# Changes to a minibinder against a DUF883 domain-containing protein

The target was a DUF883 domain-containing protein from Gammaproteobacteria.

Target sequence: MATQANNQELQEQVSALRKDFGDITETLKTLTSDYAKQGQARVKQSAEQAQKHAQQTITHAQQEVEARPYTSMAVAFGVGVVIGKLLDR

Starting binder sequence: DSFSNKEKTEMFRANGLAQAFIARAAIKNPAYKEIAIKTLKFQIEEYKKIKPEFGELAEVDIEFIENLLEIVEKL

Here is the predicted structure of the unmutated complex.
């Protein structure tokens, strides 16, 4: 059972995380608006190979995910980083 | 072995940032919209599975990724 000091620490960590995520959400909304205002077609080049690799990564992760919380979180993080970096071009 | 509350929080922050990169990629390149949606939905479902153990930390990530999904779906 967590102590009262431990619960207060957790609540502070959660609050900080929520704030950080809120800031990121607003940044992405601004980015969306900026791209829409440019009025240009956003990049339309084929990303077929990147999409195929991303789909394969998701499928692979689903096959290897275990019920344990740390395994699922590690897989989700790895998938997100790989797909994010692959798509950030 | 168990992680401290700070270590757990940093793991959830790192995952949220990774999902933000996915959302950003879709914003910059509409060709990635569909795979970004699929990835974000996958993450939400995985984090719902660990919510019983991680409680509010997992819920914060779920809420954030749902917000990201909403942004991407409107692209």
């Amino acid at each position: 059972m967590a102590t009262q000091a431990n619960n207060q620490e957790l609540q502070e960590q959660v609050s900080a995380l929520r704030k950080d995520f809120g800031d990121i959400t607003e940044t992405l909304k601004t980015l969306t608006s900026d791209y829409a205002k440019q009025g240009q077609a956003r990049v339309k080049q084929s990303a077929e190979q990147a999409q195929k690799h991303a789909q394969q990564t998701i499928t692979h992760a689903q096959q290897e995910v275990e019920a344990r919380p740390y395994t699922s979180m590690a897989v989700a993080f790895g998938v997100g980083v790989v797909i994010g970096k692959l798509l950030d071009r | 072995d168990s992680f401290s509350n700070k270590e757990k929080t940093e793991m959830f922050r790192a995952n949220g940032l990774a999902q933000a990169f996915i959302a950003r990629a879709a914003i910059k390149n509409p060709a990635y919209k569909e795979i970004a949606i699929k990835t974000l939905k996958f993450q939400i479902e995985e984090y719902k599975k660990i919510k019983p153990e991680f409680g509010e930390l997992a819920e914060v990530d779920i809420e954030f990724i749902e917000n990201l999904l909403e942004i991407v779906e409107k692209l």

All structures and outcomes described here were predicted by computation, not measured.

## Serine in place of Thr39

Serine at binder position 39 ranked about level with the starting design, which remained the parent sequence. Both side chains touched target Ile83, suggesting that threonine's extra methyl group was dispensable.

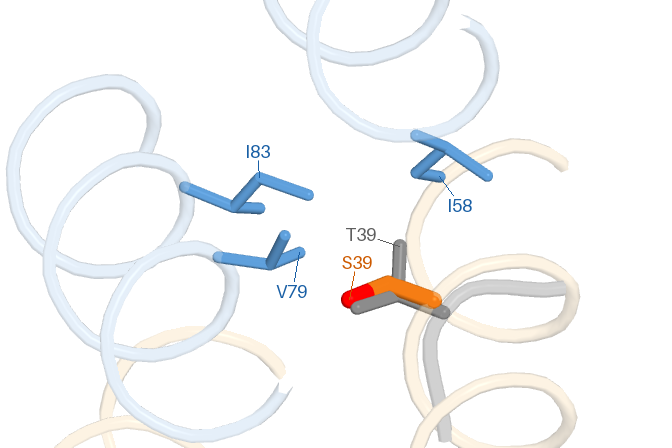
Serine (orange) in place of binder Thr39 (gray), with target Ile58, Val79 and Ile83 (blue). These views use one predicted model apiece and draw its polar contacts as dashes; the discussion ignores those that don't recur across predictions.

## Asparagine in place of Asp61

Asparagine at binder position 61 made little difference to the ranking and was not kept. It lay against target Phe21 as aspartate had, so that contact apparently needed no negative charge.

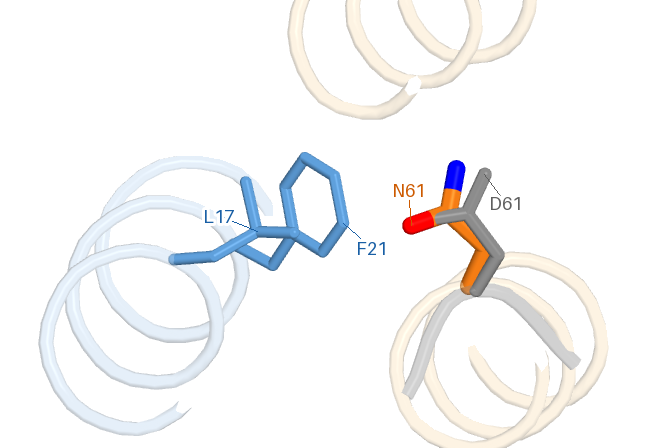
Asparagine in place of binder Asp61, with target Leu17 and Phe21.

## Glutamate in place of Phe64

With glutamate at position 64, the design was expected to be a far weaker binder. Phenylalanine had rested against target Phe21 and Ile24, a nonpolar patch probably ill suited to a charge. The variant could not be placed reliably, leaving its contacts unknown.

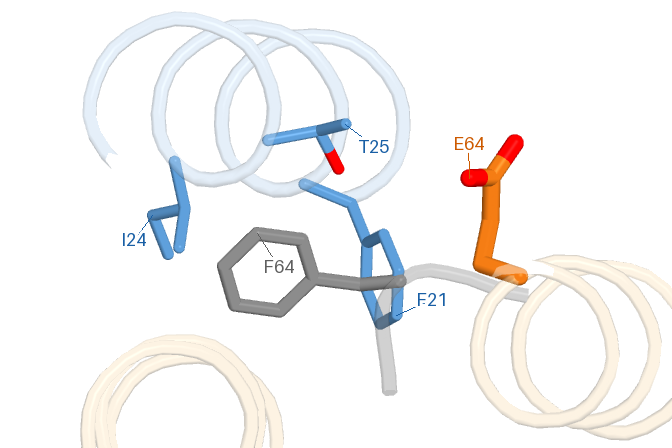
Glutamate in place of binder Phe64, with target Phe21, Ile24 and Thr25.

## Asparagine in place of Glu56

This change came out about even with the parent sequence and was set aside. Asparagine preserved contact with target Val14 but lost the salt bridge to target Arg18, which seemed to contribute little.

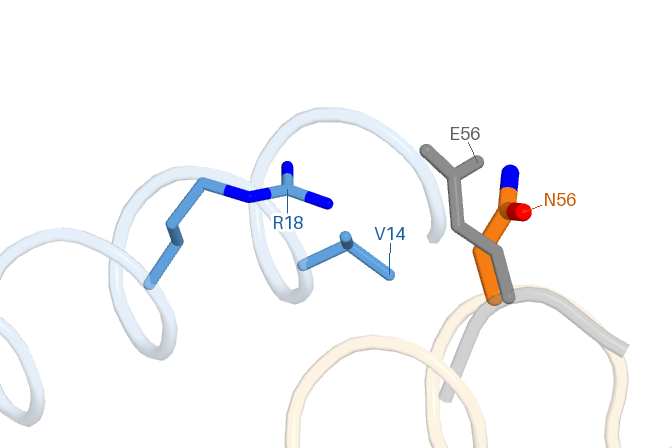
Asparagine in place of binder Glu56, with target Val14 and Arg18.

## Isoleucine in place of Glu46

Isoleucine at binder position 46 came out ahead in the prediction and entered the parent sequence. Glutamate had contacted target Val65, whereas isoleucine also reached target Ser72 and Ala76. A branched hydrocarbon plausibly suited this uncharged surface better than a carboxylate. The gain came despite losses elsewhere, including the salt bridge from binder Arg24 to target Asp88.

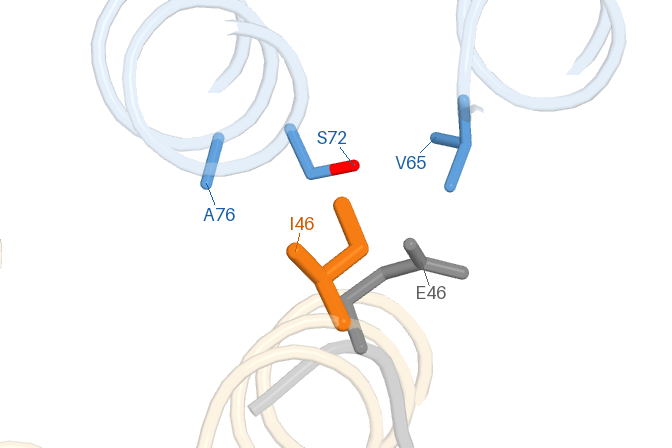
Isoleucine in place of binder Glu46, with target Val65, Ser72 and Ala76.

## Tryptophan in place of Ala25

The binder carrying Trp25 ranked lower than the new parent sequence. Tryptophan retained alanine's contact with target Leu87 and extended to target Asp88, where its bulky ring may have fitted poorly beside the charge.

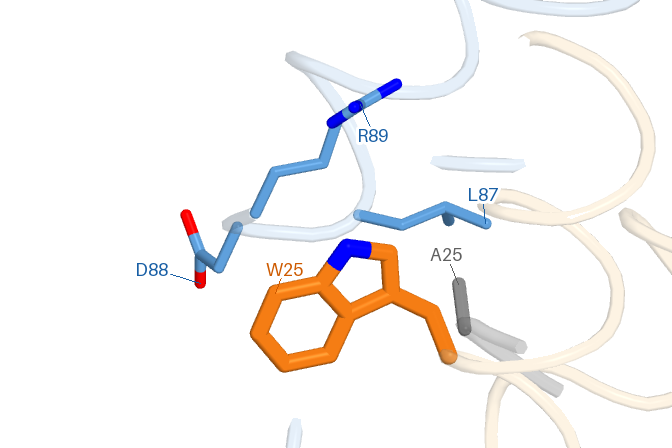
Tryptophan in place of binder Ala25, with target Leu87, Asp88 and Arg89.

## Tyrosine in place of Phe12 and alanine in place of Leu17

Together, these changes were expected to give a weaker binder. Binder Phe12 had leaned on target Met73, which tyrosine only grazed, and alanine lost leucine's faint contact with target Ile24. Binder Asn5 and Thr9 also lost contacts. Neither change was tested alone.

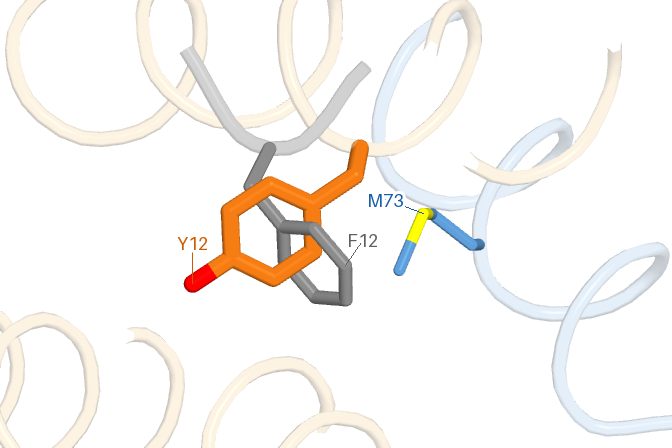
Tyrosine in place of binder Phe12, with target Met73 and the old binder overlaid on the new pose.

## Isoleucine in place of Phe54

Isoleucine at binder position 54 came out behind in the prediction. Phenylalanine had spanned target Pro69, Tyr70 and Met73, but isoleucine reached only the first two. The site appeared to favor the ring's reach over nonpolar character alone.

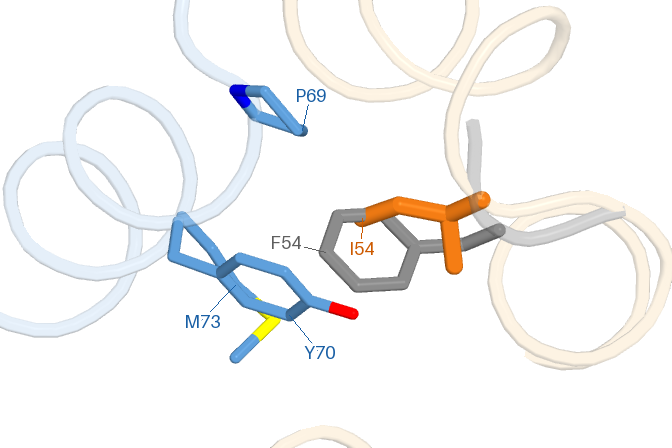
Isoleucine in place of binder Phe54, with target Pro69, Tyr70 and Met73.

## Tyrosine in place of Ile27 and isoleucine in place of Phe54

This pair ranked far lower than the parent sequence. Binder Tyr27 still met target Leu28 and Leu31, but exchanged target Thr32 for Tyr35 and lost a backbone hydrogen bond to target Arg42. Binder Ile54 again missed target Met73. Since Ile54 alone had cost less, the bulkier tyrosine probably added to the penalty.

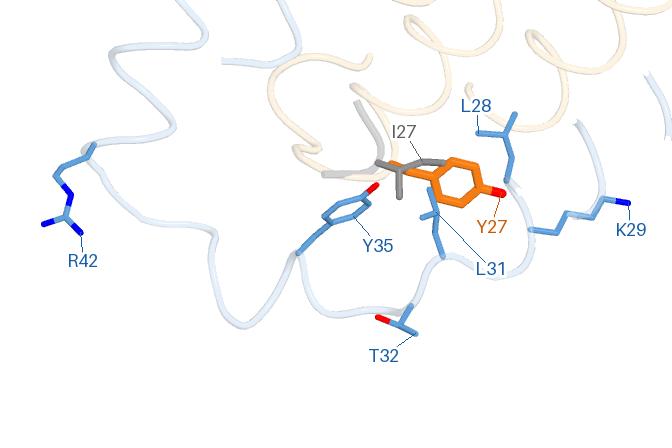
Tyrosine in place of binder Ile27, with target Leu28, Leu31, Thr32, Tyr35 and Arg42.

## Arginine in place of Lys49 and methionine in place of Asp61

The ranking hardly moved with these changes, and neither was retained. Arginine made fuller contact with target Val65 than lysine had and hydrogen-bonded to the backbone of target Glu66. Methionine, like aspartate, touched target Phe21. The added contacts brought no evident benefit.

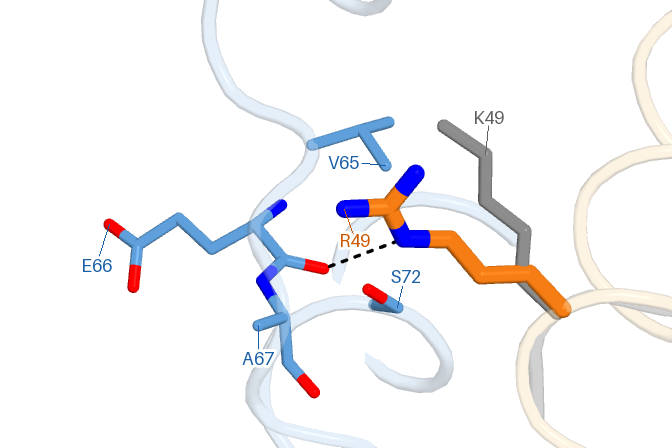
Arginine in place of binder Lys49, with target Val65, Glu66, Ala67 and Ser72.

## Asparagine in place of Thr9 and tryptophan in place of Val60

A weaker binder was predicted in this trial. Valine had nestled among target Leu17, Arg18 and Phe21, while tryptophan met target Val14 and Arg18. Asparagine gained a hydrogen bond to the backbone of target Gln13 but left target Leu17, and binder Glu63 lost its salt bridge to target Arg18. Reduced coverage of target Leu17, through either change, may have mattered.

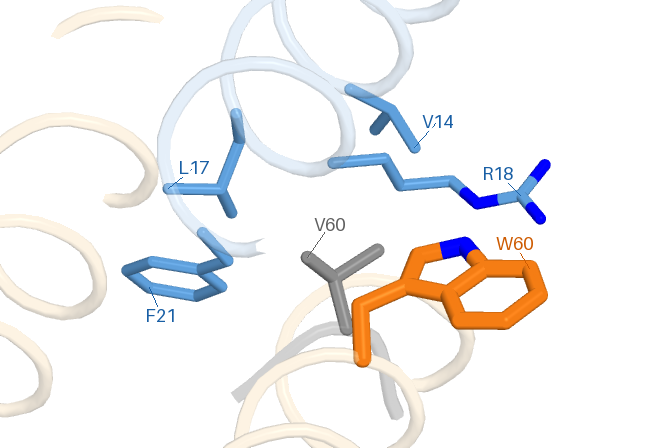
Tryptophan in place of binder Val60, with target Val14, Leu17, Arg18 and Phe21.

## Threonine in place of Glu56

Threonine at binder position 56 ranked alongside the parent sequence and was not adopted. It maintained contact with target Val14 while giving up glutamate's hydrogen bond to target Gln11, again suggesting that polar contacts here were dispensable.

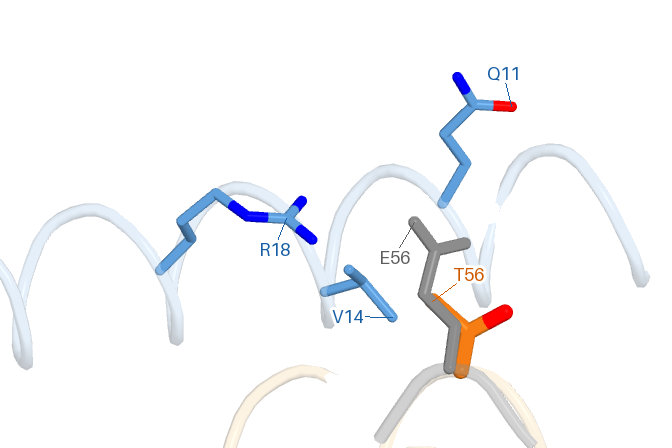
Threonine in place of binder Glu56, with target Gln11, Val14 and Arg18.

## Leucine in place of Ile27 and serine in place of Phe64

The combination came out far behind in the prediction. The binder shifted, and neither new residue held a consistent contact, whereas isoleucine had engaged target Leu28, Leu31 and Thr32, and phenylalanine target Phe21 and Ile24. Losing the ring was a plausible cause, given the earlier glutamate result at position 64, but leucine's share could not be separated.

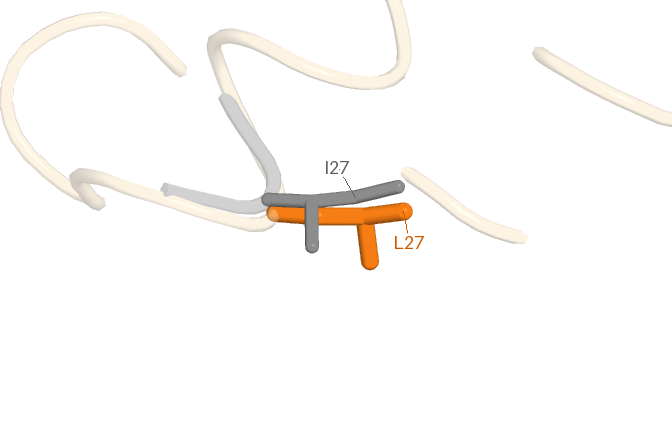
Leucine in place of binder Ile27, with the old binder overlaid on the new pose and no target residue near enough to draw.

## Tyrosine in place of Phe12 and isoleucine in place of Leu75

This variant ranked lower. Tyrosine again only brushed target Met73, and isoleucine lost leucine's marginal contact with target Thr32. Binder Asn5 and Thr9 lost contacts in both Tyr12 variants, hinting that the added hydroxyl disturbed the start of the first helix, although no trial isolated it.

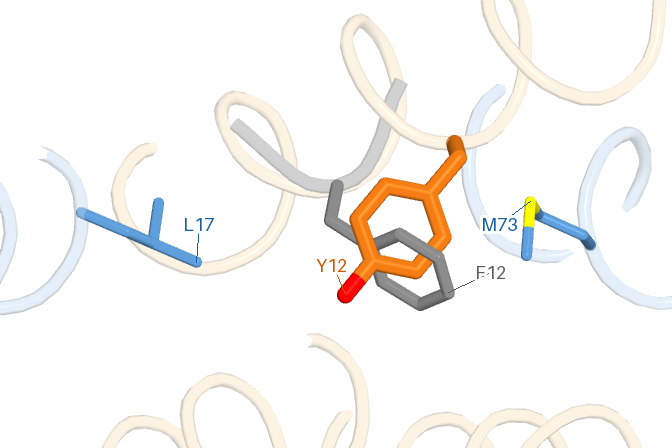
Tyrosine in place of binder Phe12, with target Leu17 and Met73.

## Leucine in place of Ala14 and phenylalanine in place of Ile22

With both side chains enlarged, the design was expected to be a weaker binder. Leucine met target Phe77 more fully than alanine had, and phenylalanine added target Gly84 to isoleucine's partners, Gly80 and Ile83. However, binder Arg24 and Ile27 lost target Leu31 and Thr32, respectively. The extra bulk may have pushed the helices apart.

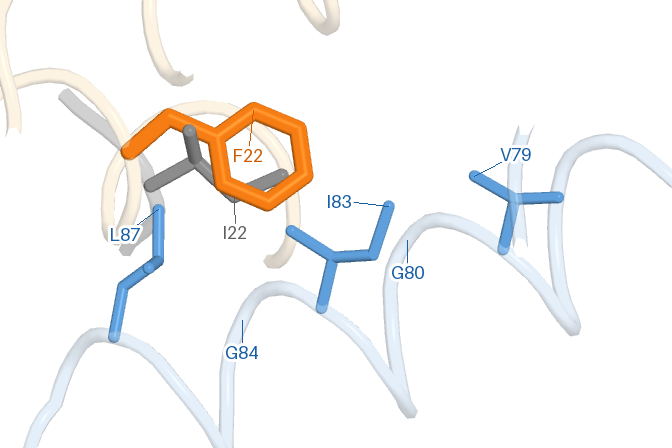
Phenylalanine in place of binder Ile22, with target Gly80, Ile83 and Gly84.

## Asparagine in place of Gln19 and arginine in place of Phe21

These changes were expected to make a stronger binder, and both joined the parent sequence. Binder Phe21 had lacked a consistent partner, whereas arginine lay along target Gly84, Lys85 and Asp88, forming a salt bridge with the last. Glutamine had skimmed target Ala76 and Gly80, and asparagine only Gly80. The new charge pair offered the likelier explanation, but neither change was tested separately.

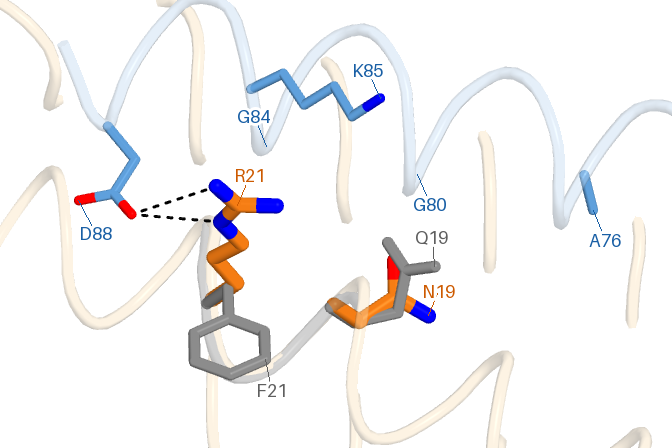
Arginine in place of binder Phe21 and asparagine in place of binder Gln19, with target Ala76, Gly80, Gly84, Lys85 and Asp88.

## Aspartate in place of Asn19 and arginine in place of Lys38

This pair roughly tied with the updated parent sequence and was not carried forward. Aspartate remained at the fringe of target Gly80. Arginine kept lysine's hydrogen bond to target Gln55 and also reached target Ile58, without apparent advantage.

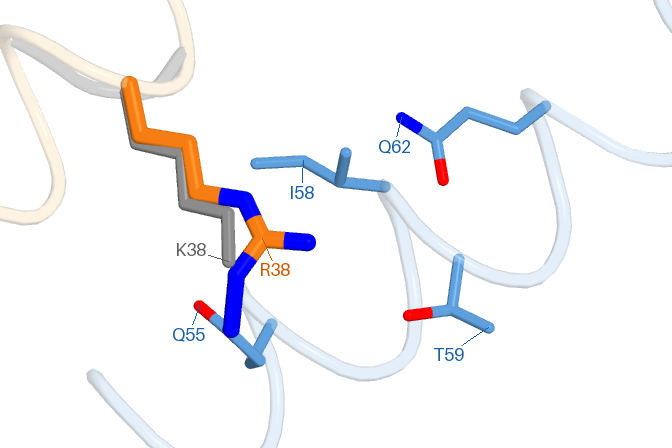
Arginine in place of binder Lys38, with target Gln55, Ile58, Thr59 and Gln62.

## Threonine in place of Asn15

Threonine at binder position 15 left the ranking essentially unchanged, and the parent sequence stood. Both small polar side chains rested against target Phe77, which seemed to accept either.

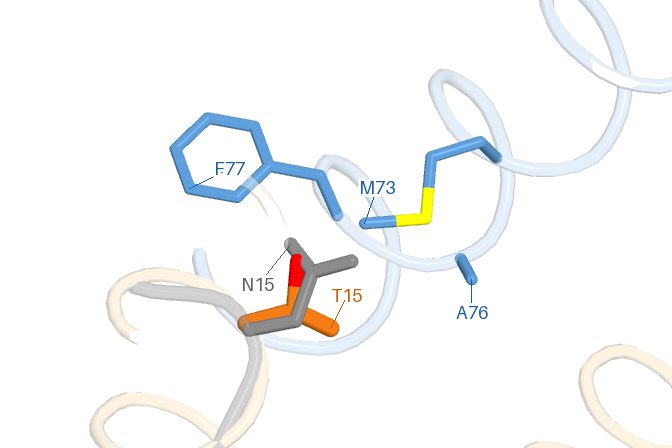
Threonine in place of binder Asn15, with target Met73, Ala76 and Phe77.

## The binder with Asn19, Arg21 and Ile46

The best design ranked far higher than the start. It carried asparagine in place of Gln19, arginine in place of Phe21 and isoleucine in place of Glu46, and its interface was predicted with confidence.

Final binder sequence: DSFSNKEKTEMFRANGLANARIARAAIKNPAYKEIAIKTLKFQIEIYKKIKPEFGELAEVDIEFIENLLEIVEKL

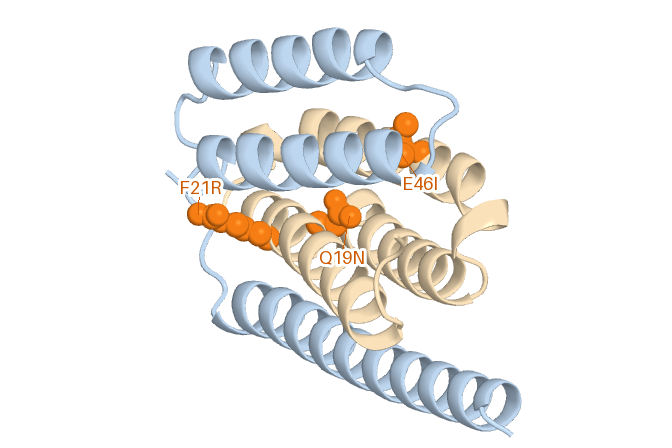
The final complex, with the target pale blue, the binder pale orange and the side chains that differ from the start as orange spheres.

The predictions favored closely fitted nonpolar side chains along the target's helices. On the binder, these included Phe64 against target Phe21 and Ile24, Phe54 across target Pro69, Tyr70 and Met73, and Ile46 against target Val65, Ser72 and Ala76. Paired changes gave less direct support for keeping binder Phe12, Ile27 and Val60, and for placing Arg21 opposite target Asp88. Binder positions 15, 39, 56 and 61 tolerated the alternatives tried.

The predictions disfavored replacing the binder's ring at position 64 with a charged or, less certainly, a small polar side chain, or the ring at 54 with isoleucine. They also argued against added bulk at binder position 25 and possibly at 14, 22, 27 and 60, where compact nonpolar residues appeared to suit this target better.